Client: The target is a Virulence factor domain-containing protein, and the site mixes acidic and basic side chains with exposed aromatic and aliphatic ones. How does a nanobody cover the greasy parts while accommodating the charges?

Target sequence: MAEVTVVFWRDIPAQVIVGKGRRGAKVQLTERFEQAIDRCAMKIGAKDADAYLAEWRKAPPYEAEGEQEDVARREAARLEAEYDTERLKALIASDGWAKA

Starting nanobody: QVQLVESGGALVQPGGSLRLSCAASGFAVRDYSMRWYRQAPGKEREWVAAIWGDDGGTTYEDSVKGRFTISRDDARNTVYLQMNSLKPEDTAVYYCAAIDLDPDERTGEFIPALHWGQGTQVTVSS

Modelled complex:
């Protein structure tokens, strides 16, 4: 069993971490997620860096079967499929939040 | 120990060009979201450009699109900002930054932070 943590900016996922501390396996989601975050953050980031940083969060960790790197790639692929183009457009339209 | 050192700031004429460099140590720039911010006198620090991920995706603040280019040299562990068609409004101290989203090794506590360089002054005189 491996411990999975997903890192979000507001409600947009960006990174999958498997394991604890700085030595865990990490997978960045593809560039469309960072681009979505940056589009939302432009409205805040033009004001200051502290407001931008305040929106990063870890979701509660969960367990998954497999080796750390395989789990990280598998969970990242799941997030890529779950957050399709339409879902990211909706998130951008709501300033990074899943609920209007 | 994470360090970011900017260089390349200078006095230039409007319409001129500059290339800023950000040499990083203590981490690999390829592994982090790297950014440029700037701070004009009497104003708050504002985001300018970002480069991130293995594929080197980039994003720019609207006022610099088409004029500024962020890039990365993984072998030299250095991030660049190529600034063209400079305007007096671009006068600022430019800061390189890295986003640290890794948990604290000892406590596991998630404390997101920006690691900052010392800044380099760019002056565009009209």
């Amino acid at each position: 069993m491996a411990e999975v943590t997903v890192v979000f900016w507001r409600d947009i996922p960006a990174q999958v971490i498997v394991g604890k501390g700085r030595r865990g396996a990490k997978v960045q989601l593809t560039e469309r997620f960072e681009q979505a975050i940056d589009r939302c953050a432009m409205k805040i980031g033009a004001k200051d860096a502290d407001a931008y940083l305040a929106e990063w969060r870890k979701a509660p960790p969960y367990e998954a079967e497999g080796e750390q790197e395989d789990v990280a790639r598998r969970e990242a692929a799941r997030l890529e499929a779950e957050y399709d183009t339409e879902r990211l457009k909706a998130l951008i339209a709501s300033d990074g939040w899943a609920k209007a | 120990q994470v360090q970011l050192v900017e260089s390349g700031g200078a006095l230039v004429q409007p319409g001129g060009s500059l290339r800023l460099s950000c040499a990083a140590s203590g981490f690999a720039v390829r592994d982090y979201s790297m950014r440029w911010y700037r701070q004009a006198p009497g104003k708050e620090r504002e985001w300018v450009a970002a480069i991130w991920g293995d594929d080197g995706g980039t994003t720019y603040e609207d006022s610099v699109k088409g004029r500024f280019t962020i890039s990365r040299d993984d072998a030299r562990n250095t991030v660049y900002l190529q600034m063209n068609s400079l305007k007096p409004e671009d006068t600022a101290v430019y800061y390189c930054a890295a986003i640290d989203l890794d948990p604290d090794e000892r406590t596991g506590e998630f404390i997101p932070a920006l690691h900052w360089g010392q800044g380099t002054q760019v002056t565009v005189s009209s």

Consultant: Each trial tests that against the reference, meaning the best design so far. All structures and binding outcomes here come from computation rather than measurement. Numbering runs sequentially along each chain, with no antibody scheme.

Client: What does F110V do in the binder's CDR3?

Consultant: It is predicted to bind worse. Binder F110 lies against target W56, R57 and K58, whereas the valine variant cannot be placed reliably. A short, branched side chain probably cannot cover that stretch of strand as the ring does.

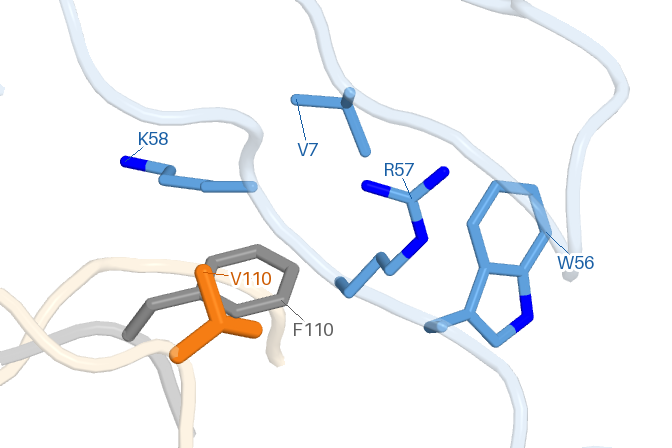
F110V beside target V7, W56, R57 and K58, with the old side chain gray, the new one orange and target residues blue. These views use one predicted model apiece and draw its polar contacts as dashes; the text goes by what most predictions agree on, which may be fewer bonds.

Client: And P103Q, in the same loop?

Consultant: Predicted binding is about the same, so the reference stays. Proline grazes target G21 and R22, and glutamine only brushes target K20. Binder I99 picks up target L53, without evident benefit.

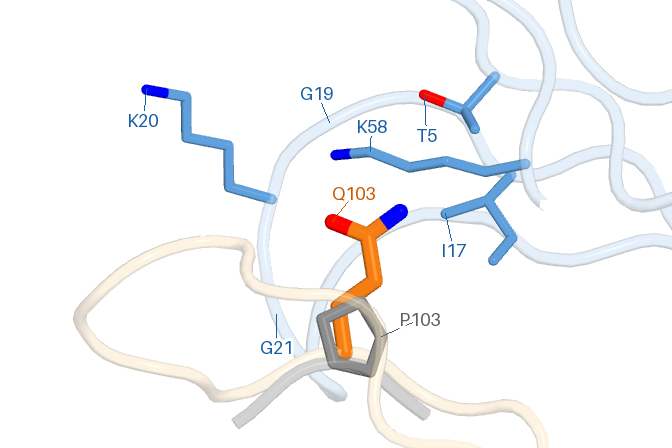
P103Q near target T5, I17, K20 and G21.

Client: How about G57S/G108I, in CDR2 and CDR3?

Consultant: The pair is predicted to bind worse. Binder G57 and G108 make only glancing contact with target E31 and K58, respectively, and the variant has no dependable pose. Either glycine may permit a backbone shape that other residues resist, but their effects cannot be separated.

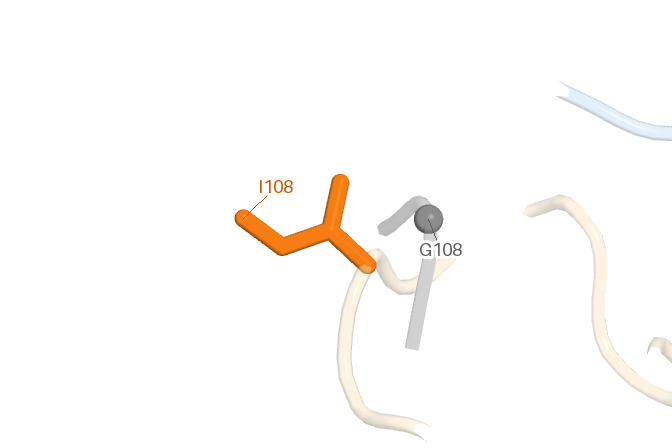
G108I with the variant laid onto the earlier design's pose, where no target residue is close enough to be drawn.

Client: What happens with P103R/P112G, replacing both CDR3 prolines?

Consultant: This variant is predicted to bind worse. Binder P103 skims target G21 and R22, while binder P112 rests on target W56; the new contacts are uncertain. Glycine may give up packing and loosen the loop, or arginine may suit its basic surroundings poorly.

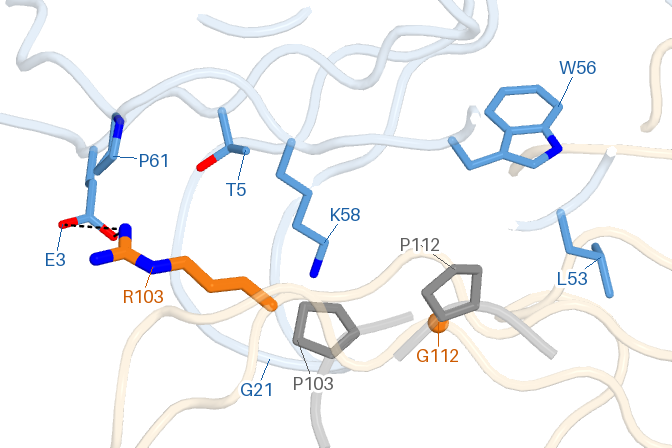
P103R/P112G with target T5, G21, L53, W56 and K58.

Client: What about I99L, near the start of CDR3?

Consultant: It is predicted to bind better and becomes the reference. Isoleucine packs against target Y52; leucine keeps that contact and also reaches target W56. Moving the branch farther from the backbone seems to fit these aromatics more closely. Elsewhere, binder T59 meets target Q35, and backbone hydrogen bonds link binder T58 to target Q35 and binder P103 to target R22.

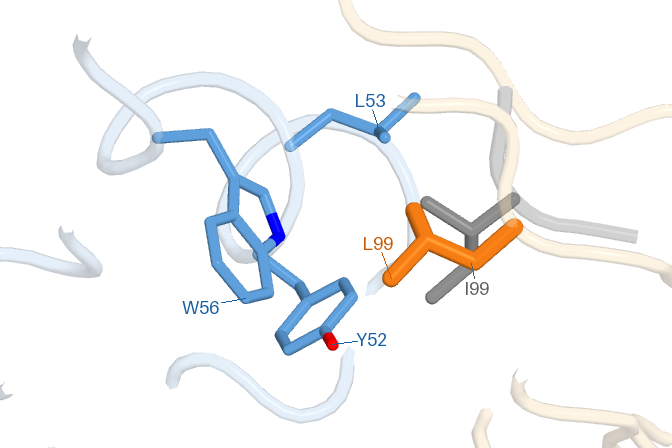
I99L beside target Y52, L53 and W56.

Client: With that leucine in place, how does G57N/T58A in CDR2 fare?

Consultant: Worse binding is predicted. Asparagine settles against target E31, which glycine hardly reached, but binder position 58 loses its backbone hydrogen bond to target Q35. Also lost are binder D31's hydrogen bond to target Q28, binder D100's salt bridge to target R22 and binder L101's packing against target Q15. The disturbance appears to spread beyond CDR2.

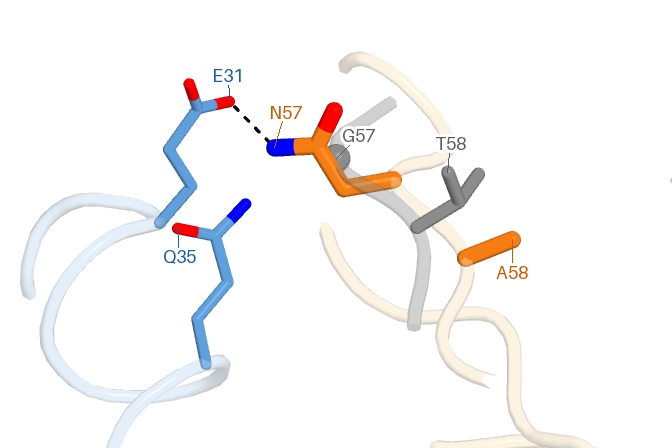
G57N/T58A beside target E31 and Q35.

Client: And L99Y, back in CDR3?

Consultant: That is predicted to bind far worse. Leucine fits against target Y52 and W56, while tyrosine yields no trustworthy pose. Taken with isoleucine, this suggests a space suited to a medium aliphatic side chain, too tight for a rigid ring with a polar tip.

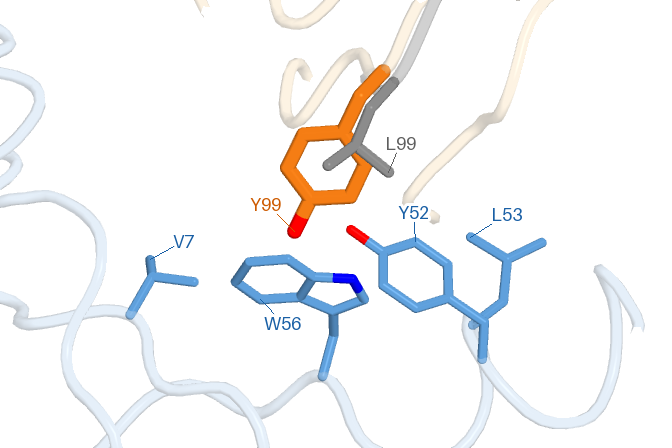
L99Y laid onto the earlier design's pose, with target V7, Y52, L53 and W56.

Client: What does Y32I/G57H/F110H do, with a substitution in each CDR?

Consultant: Predicted binding is far worse. In the reference, binder Y32 brushes target R22 and Q28, binder G57 grazes target E31, and binder F110 covers target V7, W56, R57 and K58. The variant's placement is unresolved. Exchanging phenylalanine for the more polar histidine is a plausible cost, though any of the three could contribute.

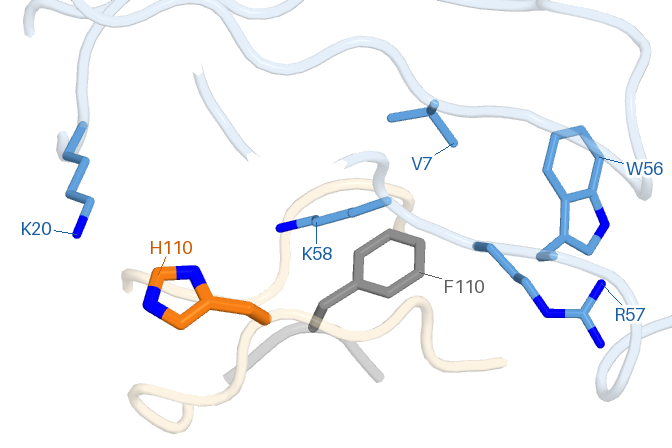
F110H with target V7, K20, W56, R57 and K58.

Client: How does E105M in CDR3 compare?

Consultant: It is predicted to bind worse. Glutamate lies against target R22, but methionine finds no lasting partner and the pose shifts. Binder D31 and S33 lose hydrogen bonds to target Q28 and E34, and binder D100 loses its salt bridge to target R22. An acidic side chain may help position CDR3 beside this basic loop.

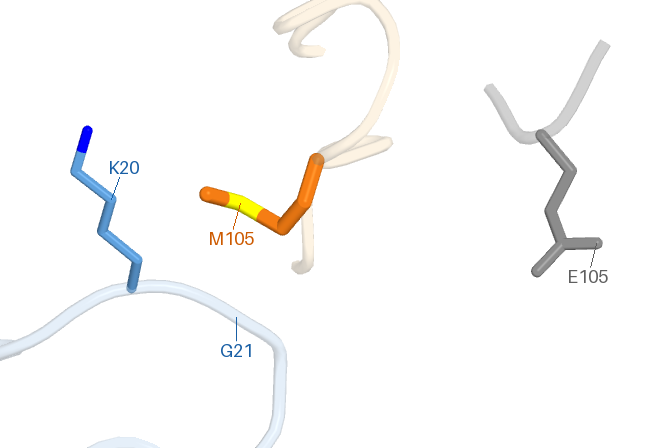
E105M near target K20 and G21, with the old binder laid onto the new pose.

Client: What about G57L alone?

Consultant: The prediction is worse binding. Where glycine skims target E31, leucine skims target L29, T30, E31 and E34 without packing firmly. CDR1 trades hydrogen bonds to target Q28 and E34 for others to K26 and R22. Binder D55 no longer sits near the like-charged target E31, but that is apparently not enough. Added bulk here seems to unsettle neighbouring contacts.

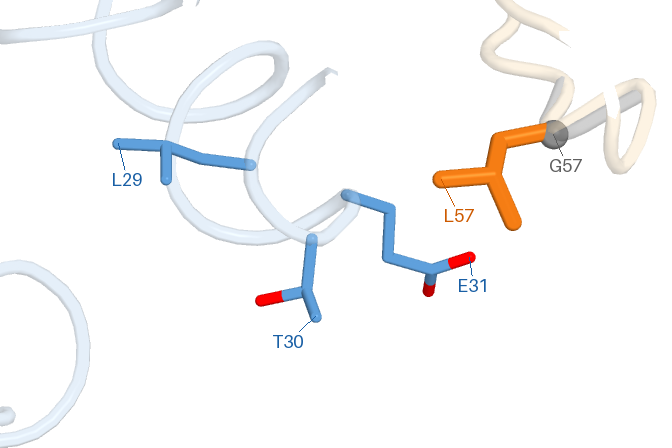
G57L near target L29, T30 and E31, with the old binder laid onto the new pose.

Client: And R35Y/W52Y/L101F, across the three CDRs?

Consultant: Together they are predicted to bind worse. At binder position 35, tyrosine keeps the hydrogen bond to target Y52 but forfeits arginine's salt bridges to target E34 and D38. The binder's new Y52 gives up tryptophan's contact with target Q28, lying along E34, Q35 and D38 and hydrogen bonding to D38. At binder position 101, phenylalanine retains target W56 and swaps Q15 for V7. The lost charge pairing is a likely cost, though it is not isolated.

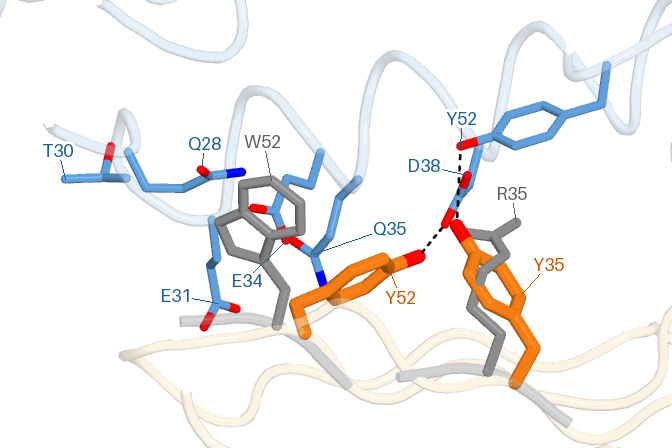
Binder W52Y and R35Y with target Q28, E34, Q35, D38 and Y52.

Client: What comes of D55R/P103I/P112A, in CDR2 and CDR3?

Consultant: This combination is predicted to bind far better, and all three substitutions enter the reference. Binder D55 sat near target E31; arginine removes that like-charge pairing without finding a steady partner. At binder position 103, proline touched target G21 and made a backbone hydrogen bond with R22. Isoleucine instead packs against target T5, I17 and K20 and bonds backbone to backbone with G21. Binder A112 preserves proline's contact with target W56.

Meanwhile, binder L101 gains packing against target V7 and backbone hydrogen bonds to Q15 and K26, although binder D100 and D102 lose their salt bridges to target R22. Broader nonpolar contact and less repulsion could both help, but no single substitution can take the credit.

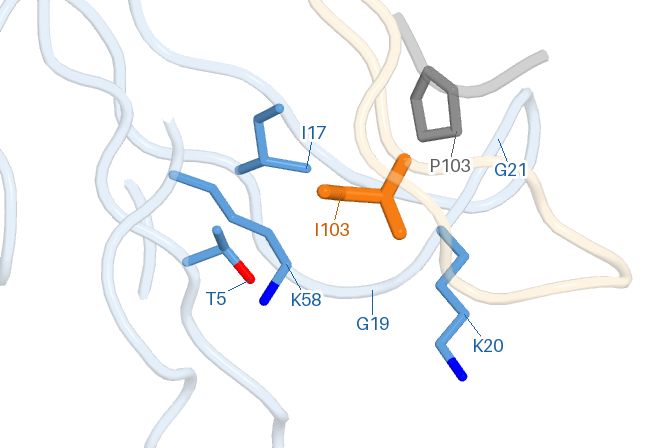
P103I with target T5, I17, K20 and G21.

Client: From there, what does Y32P/L101D do in CDR1 and CDR3?

Consultant: It is predicted to bind far worse. Aspartate loses leucine's packing against target V7, Q15 and W56, keeping only the backbone hydrogen bond to Q15. Proline loses tyrosine's faint contact with target Q28, and the pose shifts, rearranging contacts at binder W47 and W52. A charge on this largely nonpolar patch is probably costly, and proline may also distort CDR1.

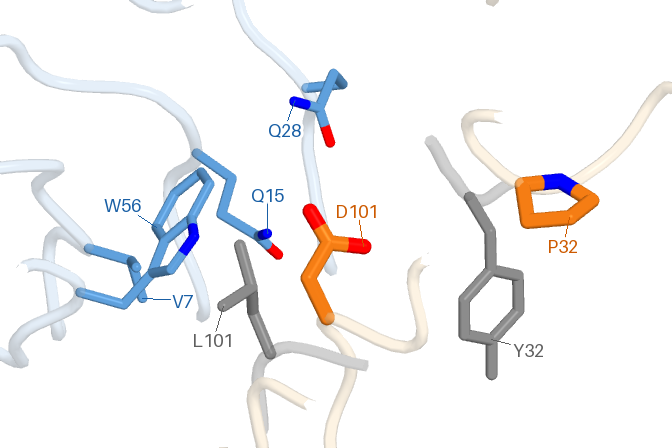
Y32P/L101D with target V7, Q15, Q28 and W56.

Client: How about R35F/A50Y/G108Y, an aromatic in each CDR?

Consultant: Far worse binding is predicted. Phenylalanine still touches target Y52, but lacks arginine's hydrogen bond to it and the salt bridges to target E34 and D38. The tyrosines firm up glancing contacts: binder Y50 with target E34 and D38, including a hydrogen bond to E34, and binder Y108 with target K20. However, binder W47, W52 and T58 lose contacts. Both variants lacking binder R35 suggest its charge matters, though each carries other substitutions.

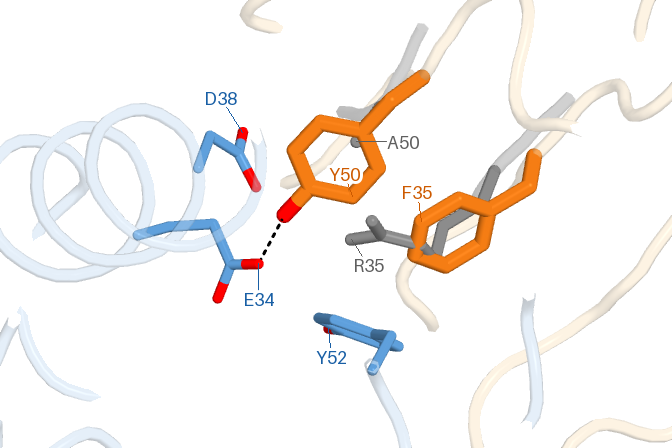
R35F and A50Y beside target E34, D38 and Y52.

Client: And L114F, toward the end of CDR3?

Consultant: Predicted binding is essentially unchanged, so leucine stays. Both side chains rest on target A49 and L53, and phenylalanine adds target Y52. There seems to be room for a ring, but little reward for it.

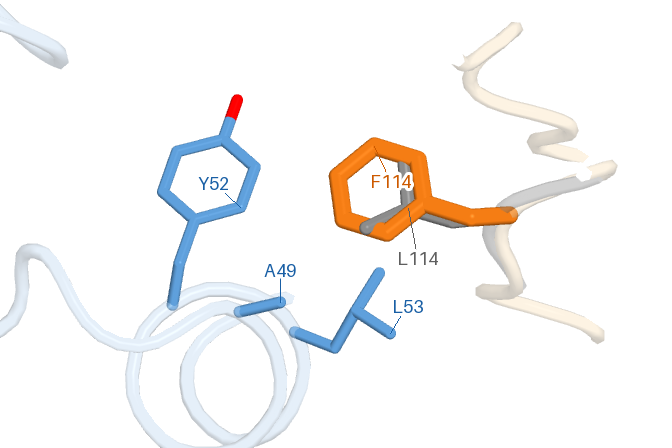
L114F beside target A49, Y52 and L53.

Client: What does F110S do in this reference?

Consultant: It is predicted to bind worse. Serine holds none of phenylalanine's contacts with target V7, W56, R57 and K58. Binder L101 also loses target V7 and its backbone hydrogen bonds, while binder D100 and D102 return to target R22. As with valine, a small side chain appears unable to replace the broad ring.

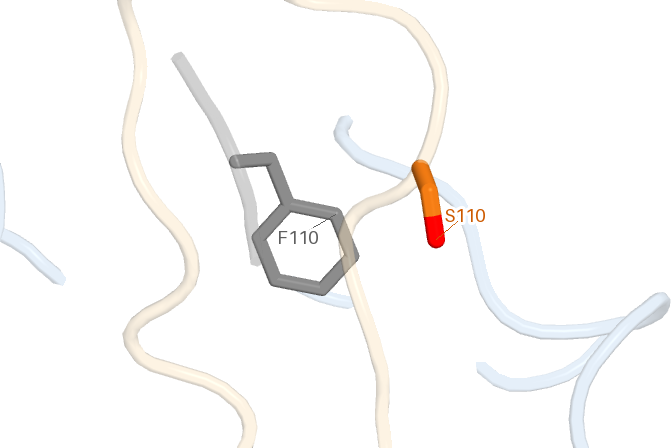
F110S with the old binder laid onto the new pose, where no target residue is close enough to be drawn.

Client: What about W52Y/L101I, in CDR2 and CDR3?

Consultant: The pair is predicted to bind better and is carried forward. Tryptophan touched target A14, Q28 and E34 and hydrogen bonded to the L29 backbone. Tyrosine lies along the target helix at E31, E34 and Q35 and hydrogen bonds to D38. Isoleucine keeps leucine's packing against target V7, Q15 and W56 and the backbone bond to K26, though not the one to Q15. Binder G57 gains a backbone hydrogen bond to target E31 and binder D62 meets target M42, while binder T59 lets go of target Q35 and D38.

Tyrosine may suit this polar helix, but it also appeared in R35Y/W52Y/L101F, so the predicted gain belongs to the pair.

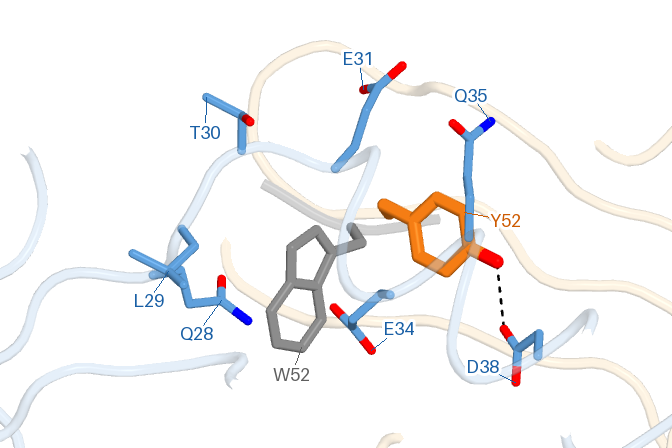
Binder W52Y with target Q28, L29, E31, E34, Q35 and D38.

Client: Which design ranks highest overall?

Consultant: The one carrying W52Y/D55R/I99L/L101I/P103I/P112A. It is predicted to bind far better than the start, with a confidently modelled interface.

Its sequence: QVQLVESGGALVQPGGSLRLSCAASGFAVRDYSMRWYRQAPGKEREWVAAIYGDRGGTTYEDSVKGRFTISRDDARNTVYLQMNSLKPEDTAVYYCAALDIDIDERTGEFIAALHWGQGTQVTVSS

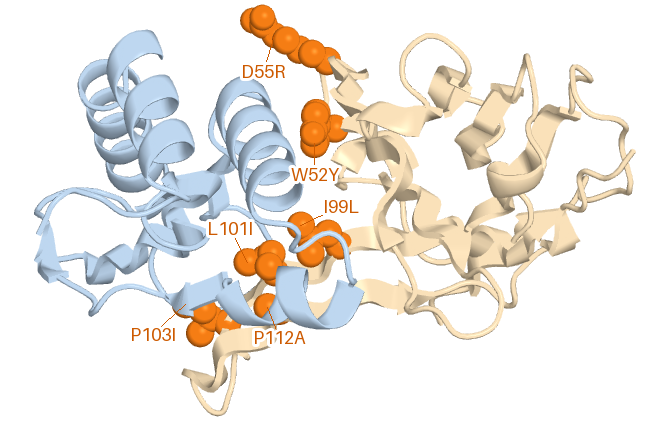
The whole final complex, with the target pale blue, the binder pale orange and side chains that differ from the start as orange spheres.

Client: So what does this target want from a binder?

Consultant: The predictions favor a nonpolar CDR3 surface around target W56: leucine at binder position 99, an aliphatic residue at 101 and phenylalanine at 110, with alanine sufficient at 112. Binder I103 extends the coverage to target T5 and I17, and either leucine or phenylalanine at binder position 114 covers target L53.

Along the target's acidic helix, they favor complementary polar groups: binder R35 and Y52 engaging target D38, binder S33 bonding to target E34, and possibly no acid at binder position 55. Beside the target's basic loop, they favor keeping binder E105, while binder D102 pairs with target R22.

On the binder, they argue against tyrosine at 99, small side chains at 110 and replacing G57. With less certainty, because those substitutions came in combinations, they also disfavor an acid at 101 and an aromatic in place of R35.